Mutating a minibinder against the phosphocarrier protein HPr

The target is the phosphocarrier protein HPr from Blastopirellula marina.

Target sequence: MGGGRRRTYRRIDSAPRRLNRNLSVGEMTHQHATRRIVIKNQQGLHARPADAFVKLANQFQANVEIERDTLRVSGKSILDLLTLVAEQGVQLTIIADGPDAEAAADALAALVDTFVEEDEQPDTQPD

Starting binder sequence: SEEEILKKIELIMKYVDDLEEYLLERSKDNDDDDDDEILKKVETYEEELKKRYKKLKKILKNENN

In silico complex, binder last:
Amino acid sequence: MGGGRRRTYRRIDSAPRRLNRNLSVGEMTHQHATRRIVIKNQQGLHARPADAFVKLANQFQANVEIERDTLRVSGKSILDLLTLVAEQGVQLTIIADGPDAEAAADALAALVDTFVEEDEQPDTQPD
Amino acid sequence: SEEEILKKIELIMKYVDDLEEYLLERSKDNDDDDDDEILKKVETYEEELKKRYKKLKKILKNENN
């Protein structure tokens, strides 16, 4: 998250809080983003897609959580994600908070849209 | 209801079992410390789920007496 601290409602960097320095990753770039997604693949958010999600989420500095109804878990923990039991059709909310939260939420939502439908690919060998 | 909770636990156990199989298969040719740590957490969580499942089934069976 933005490194630096302190301060009353939060900050970074130099003595003046909120400063308009546009110092990049500090307070000026802190973001909060949410994105609603729907699980479209027939087997749901099982181990393989969950692993891909966690690996992508870990590339971002933002804290990432996933919410289903009233349950909210870490989006950077594969076991936590599986406990959501997000079957096909389940709506989830990605909640990102940090210097790259908008990028994280967008990338993760796009990844979910690309999950492959396993029943659409019968287990046949191509000849 | 207890029946709904039991069904949710069964679904969670199915997903967690899938994760365990996935990690074991991936780790056959890898000695990855991250996979070992995750597998240990999965095993602990599965033991806890099985205990809760058995307890809840026992409660439901006793209500039929």

All structures here are computer models, and every effect on binding is predicted from them rather than measured.

1. The first step makes Ile12Leu in the binder's first helix, where isoleucine packs against target Val85. The mutation appears to boost predicted binding, and the variant becomes the reference, the best design so far. Leu12 keeps Val85 and also reaches target Thr83, while binder Asp18 gains a hydrogen bond to target His46. Leucine branches farther from the backbone, which probably suits this patch better.

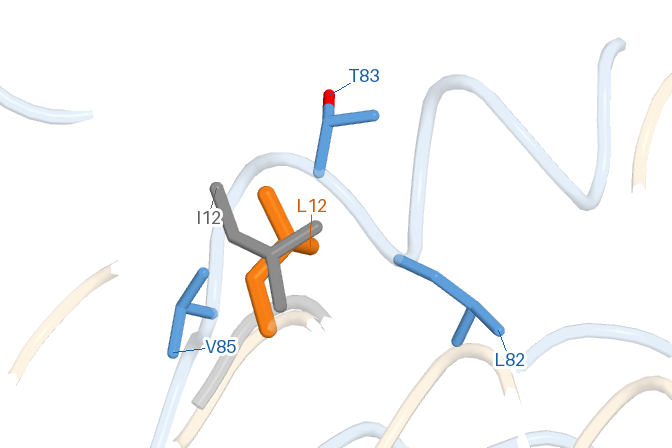
Ile12Leu beside target Leu82, Thr83 and Val85, with the old side chain in gray, the new one in orange and target residues in blue. The close-ups each come from a single predicted structure, whose polar contacts are dashed; the text follows the consensus of the predictions, so the two can differ.

2. Binder Leu11 rests against target Val85 and Glu87. The Leu11Tyr variant is predicted to bind more weakly than the reference and is set aside. Tyrosine touches only Glu87, and binder Tyr15 loses its contact with target Leu45. The rigid ring seems a poorer match than leucine for the small, nonpolar Val85.

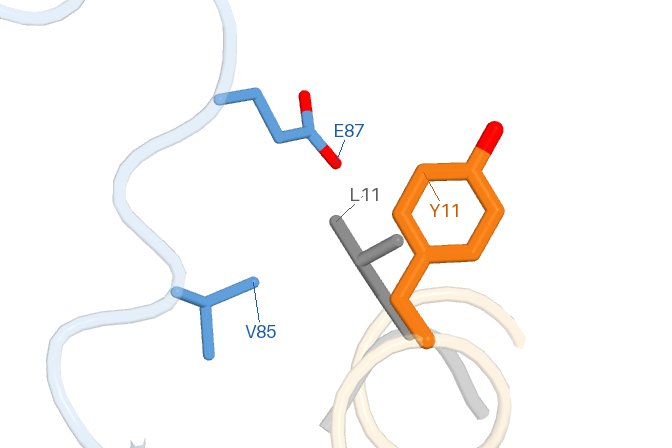
Leu11Tyr with target Val85 and Glu87.

3. Asp18Glu + Tyr22Met alters two first-helix residues. Asp18 hydrogen-bonds to target His46 and the Ala47 backbone, while Tyr22 lies against target Ala47, Arg48 and Asp51, hydrogen-bonding to the last. Predicted affinity rises, and both mutations enter the reference. Glu18 keeps the aspartate's bonds, adds one to the Arg48 backbone and packs on His46 and Ala47. Met22 retains the tyrosine's packing without its hydrogen bond. Nearby, binder Leu12 gains target Leu82, although binder Tyr15 and Leu19 shed some packing. Glutamate's longer reach is a plausible cause, but the two effects cannot be separated.

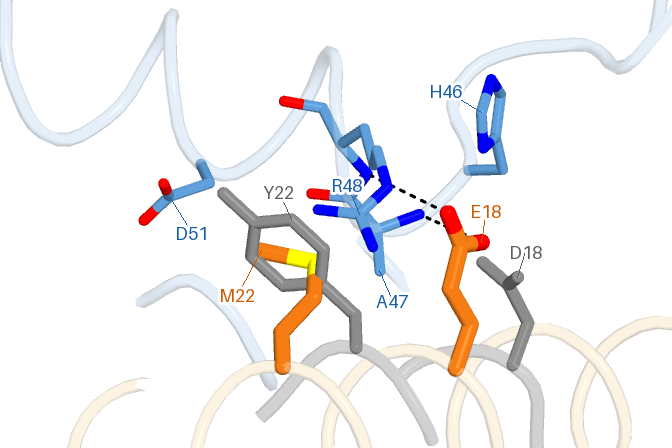
Asp18Glu + Tyr22Met with target His46, Ala47, Arg48 and Asp51.

4. Lys8Tyr + Tyr45Phe replaces a lysine that touches target Val85 near the like-charged Arg68, and a second-helix tyrosine that packs on target Leu79 and Thr83. The pair appears neutral for predicted binding, so the reference stands. Tyr8 removes the charge, keeps Val85 and hydrogen-bonds to the Thr83 backbone, while Phe45 packs as tyrosine did. Binder Tyr15 regains Val85, but binder Glu18 loses its bond to the target Arg48 backbone, so gains and losses may cancel.

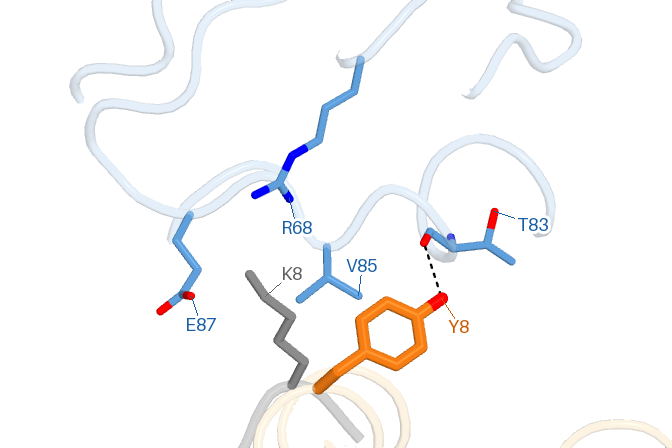
Lys8Tyr with target Arg68, Thr83, Val85 and Glu87.

5. Lys8Val + Met22Leu + Glu25Tyr changes the same lysine, the methionine lying on target Ala47, Arg48 and Asp51, and a glutamate with no lasting target contact. Predicted binding is far weaker than that of the reference, which is retained. The variant cannot be placed reliably on the target. Branched leucine may fit less well than flexible methionine, but any of the three mutations could be responsible.

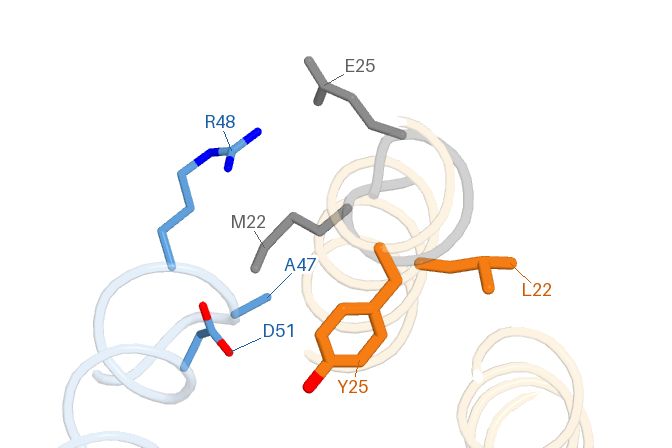
Met22Leu + Glu25Tyr near target Ala47, Arg48 and Asp51, with the variant overlaid on the earlier design's pose.

6. Lys8Arg + Glu18Arg puts arginine both near target Arg68 and in place of the glutamate that hydrogen-bonds to target His46 and the backbone of Ala47 and Arg48. Modelled affinity falls sharply, and the pair is discarded. Again, no dependable binding arrangement emerges. Glu18Arg is the likelier culprit, since Lys8Arg conserves charge whereas Arg18 cannot accept hydrogen bonds as a carboxylate does.

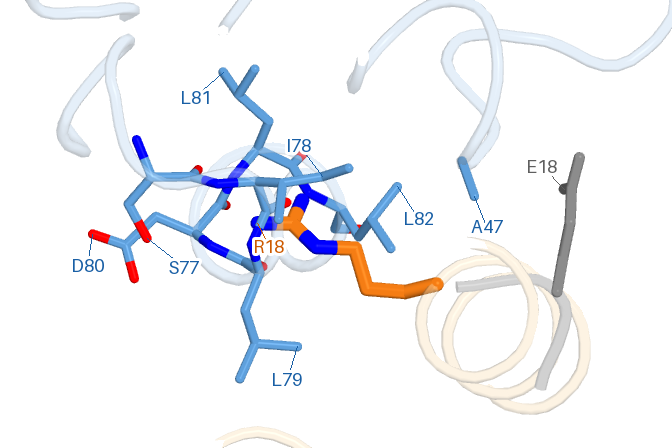
Glu18Arg superimposed on the earlier design's pose, with target Ala47 and the stretch from Ser77 to Leu82.

7. Leu19Val shortens a binder side chain that packs on target Ile78 and Leu82. It appears to compromise predicted binding, so leucine stays. Valine touches the same residues, but neighboring binder Glu18 loses its packing on target His46 and its bonds to the backbone of Ala47 and Arg48. A smaller side chain may seat the helix differently, at its neighbor's expense.

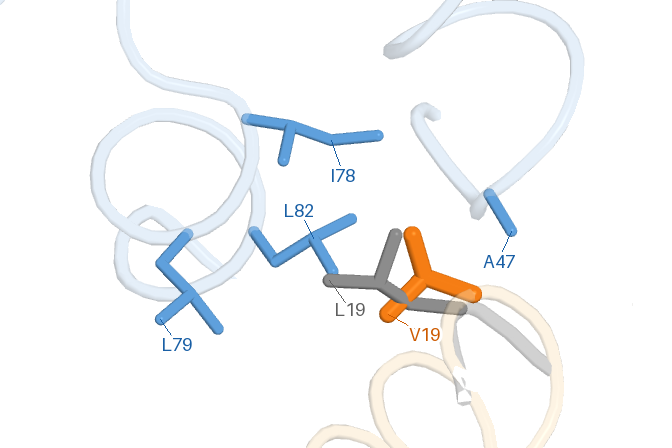
Leu19Val with target Ala47, Ile78, Leu79 and Leu82.

8. In the binder, Leu12 covers target Leu82, Thr83 and Val85, Arg26 forms a salt bridge with target Asp51 near Lys55, and Tyr45 packs on target Leu79 and Thr83. The Leu12Ile + Arg26His + Tyr45Ala variant is expected to bind much more weakly than the reference and is dropped. Ile12 keeps only Val85, His26 makes no stable contact, and Ala45 keeps only Leu79. The losses probably add up, though only the preference for leucine has been tested separately, in step 1.

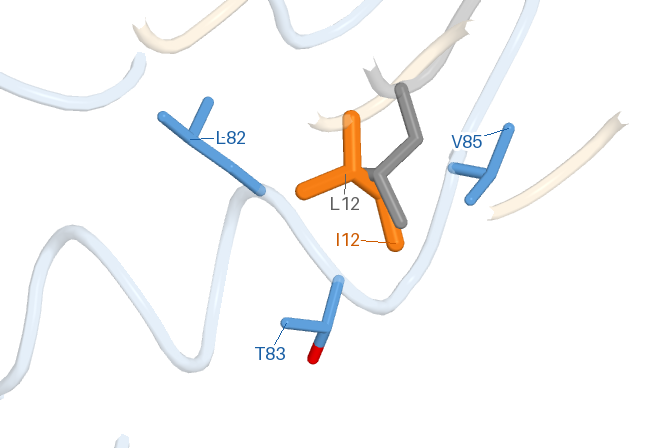
Leu12Ile with target Leu82, Thr83 and Val85.

9. Glu2Tyr + Val42Ala + Lys54Ala modifies three binder residues with no consistent target contact in the reference, although Val42 touched target Leu79 in the starting design. Computed affinity rises, and all three are carried forward. Ala42 only grazes Leu79, Tyr2 and Ala54 form no regular contacts, and binder Glu18 loses its bond to the target Arg48 backbone. The contacts do not explain the gain.

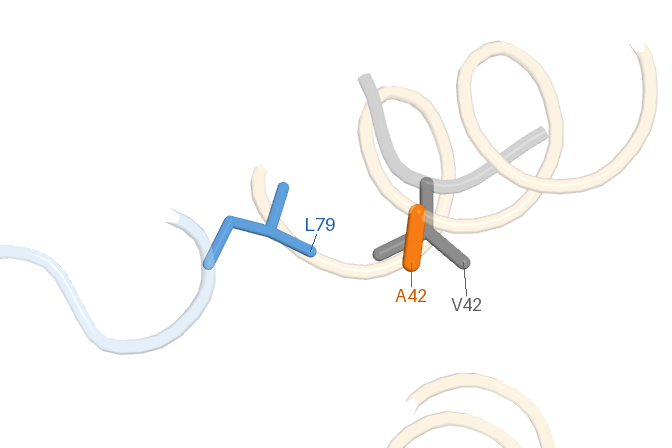
Val42Ala with target Leu79.

10. Leu19Tyr places an aromatic ring where binder leucine meets target Ile78 and Leu82. It appears neutral for predicted binding and is not adopted. Tyr19 keeps Ile78 and exchanges Leu82 for target Ala47 and Asp51. In the second helix, binder Ile38 now packs on Ile78, and binder Tyr45 hydrogen-bonds to target Thr83 instead of packing on it. The larger residue seems to be accommodated by trading contacts.

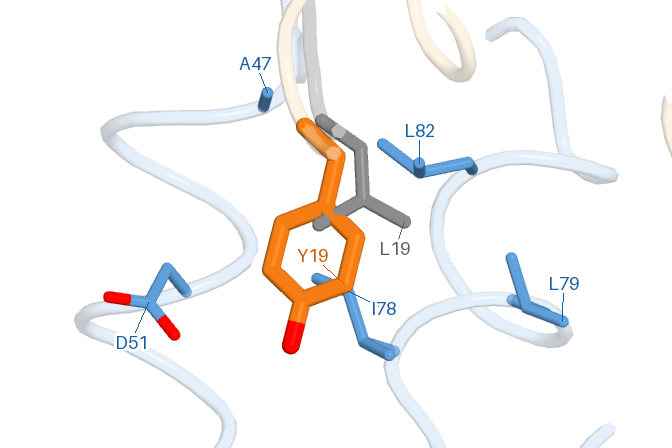
Leu19Tyr with target Ala47, Asp51, Ile78, Leu79 and Leu82.

11. Lys8Tyr + Leu19Tyr + Lys50Gln replaces the lysine near target Arg68, the leucine on target Ile78 and Leu82, and a second-helix lysine with no persistent target contact. Predicted binding is weaker than that of the reference, which remains in place. Tyr8 again touches target Val85 and bonds to the Thr83 backbone, Tyr19 packs only on Ile78, and Gln50 stays uninvolved. Each tyrosine has appeared in a neutral variant, so the cost may lie in their combination or in Lys50Gln.

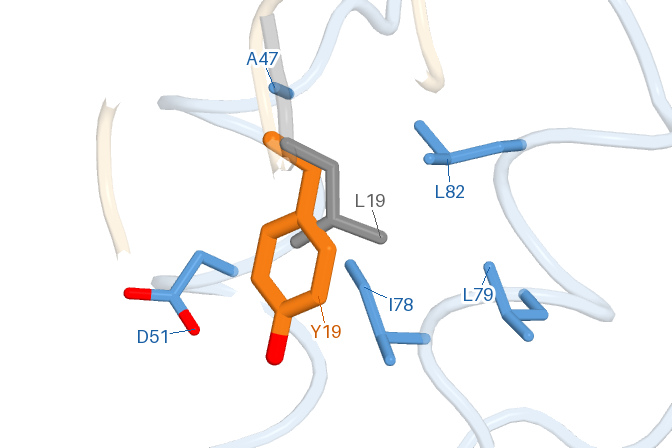
Leu19Tyr, from the triple variant, with target Ala47, Asp51, Ile78, Leu79 and Leu82.

12. Leu12Arg + Glu18Asp + Ala42Leu alters the leucine on target Leu82, Thr83 and Val85, the glutamate bonded to target His46 and Ala47, and the alanine skimming target Leu79. Predicted affinity drops steeply, and none is kept. Arg12 retains only Val85, Asp18 scarcely reaches His46 and Ala47, and Leu42 remains marginal. A charge on a largely nonpolar patch and a shortened acidic side chain probably both contribute.

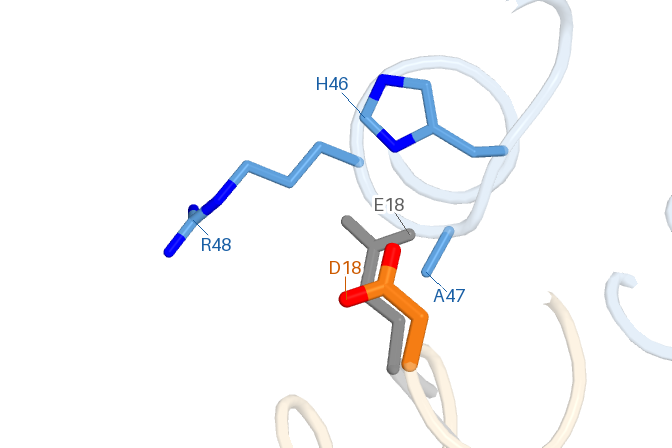
Glu18Asp with target His46, Ala47 and Arg48.

13. Leu19Tyr + Glu43Gln combines replacement of the leucine on target Ile78 and Leu82 with that of a second-helix glutamate lacking regular target contact. The pair appears to leave predicted binding much as it was, and the reference is unchanged. Tyr19 packs only on Ile78, Gln43 gains no partner, and binder Ile38 and Tyr45 adjust as in step 10. Ile38 may help offset the lost Leu82 contact.

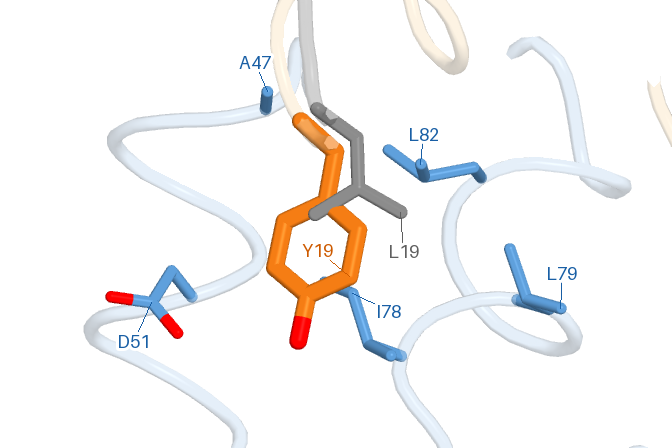
Leu19Tyr, from the double variant, with target Ala47, Asp51, Ile78, Leu79 and Leu82.

14. Tyr45Phe, on its own, removes the hydroxyl from the binder ring lying on target Leu79 and Thr83. Predicted binding is on par with that of the reference, which keeps its tyrosine. Phe45 preserves both contacts, suggesting that the ring matters more than the hydroxyl.

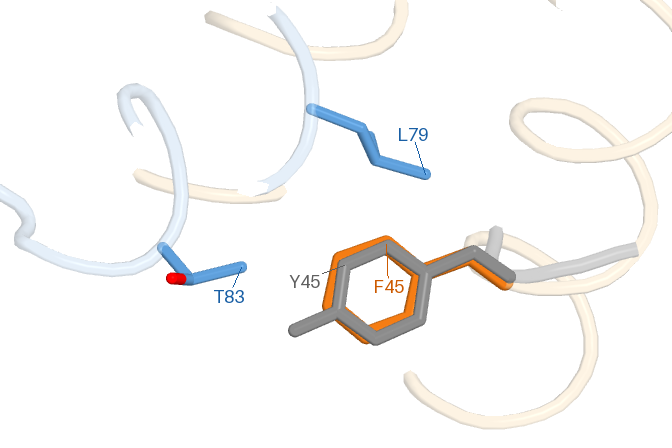
Tyr45Phe with target Leu79 and Thr83.

15. Lys8Leu + Ile38Tyr modifies the lysine near target Arg68 and a second-helix isoleucine that just brushes target Ile78. Modelled affinity falls a long way, and the variant is rejected. Yet Leu8 packs on target Val85, Tyr38 packs on target Ile78 and Leu79 and bonds to the Leu79 backbone, and binder Lys41 also reaches Leu79. Binder Tyr45 swaps packing on target Thr83 for a hydrogen bond. These contacts do not account for the decline, and they show that a more extensive interface need not be predicted to bind better.

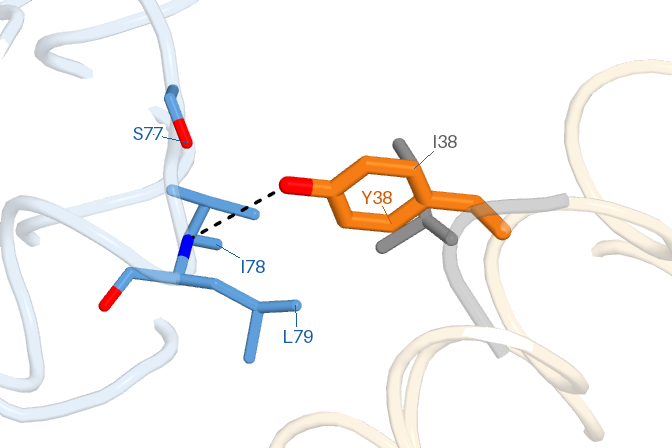
Ile38Tyr with target Ser77, Ile78 and Leu79.

16. Met22Leu + Arg26Ala + Tyr45His replaces the methionine on target Arg48 and Asp51, the arginine paired with Asp51, and the tyrosine on target Leu79 and Thr83. The combination appears to compromise predicted binding severely and is not retained. The complex cannot be modelled with confidence. Removing the salt bridge and making the ring smaller and more polar are plausible causes. Met22Leu also occurs in step 5, but is never tested alone.

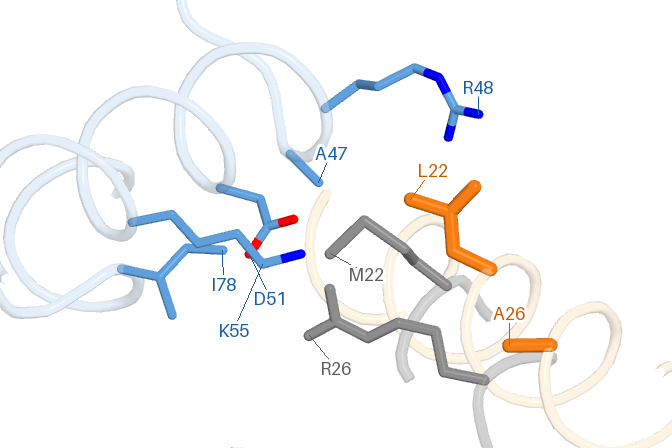
Met22Leu + Arg26Ala near target Ala47, Arg48, Asp51, Lys55 and Ile78, the interface positions drawn for this step.

The best design overall is the reference from step 9, carrying Glu2Tyr + Ile12Leu + Asp18Glu + Tyr22Met + Val42Ala + Lys54Ala. Its interface is modelled with confidence, and it is predicted to bind far better than the starting design.

Final binder sequence: SYEEILKKIELLMKYVDELEEMLLERSKDNDDDDDDEILKKAETYEEELKKRYAKLKKILKNENN

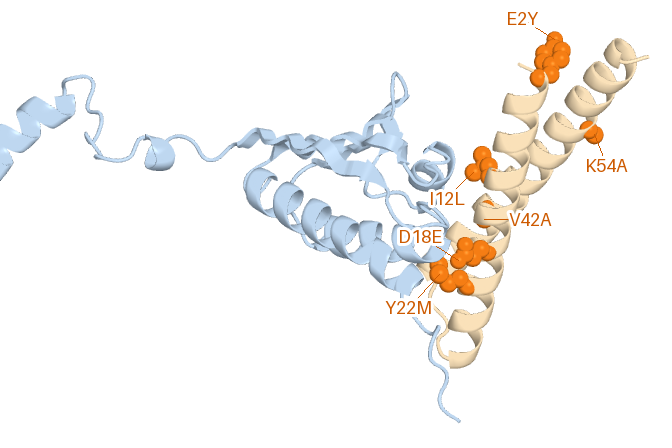
The final complex, with the target in pale blue, the binder in pale orange and side chains that differ from the start as orange spheres.

For this target, the predictions favor a first helix that lays nonpolar side chains over target Ile78, Leu82 and Val85. Leucine suits binder positions 11 and 12, and position 19 takes leucine or tolerates tyrosine. Binder Tyr15, never varied, packs on target Leu45, His46 and Leu82 and hydrogen-bonds to the Gln43 backbone. The favored designs pair Glu18, which reaches target His46 and the Ala47 backbone, with Met22 on target Arg48 and Asp51, and keep Arg26 in a salt bridge with Asp51. On the second helix, binder position 45 accepts tyrosine or phenylalanine against target Leu79 and Thr83.

The predictions argue most directly against tyrosine at binder position 11, isoleucine at 12 and valine at 19. Evidence from combined mutations also discourages arginine at 12, arginine or aspartate at 18, leucine at 22, tyrosine at 38, and giving up Arg26 or the six-membered ring at 45. No variant that removes the charge of binder Lys8, near target Arg68, brings a predicted gain.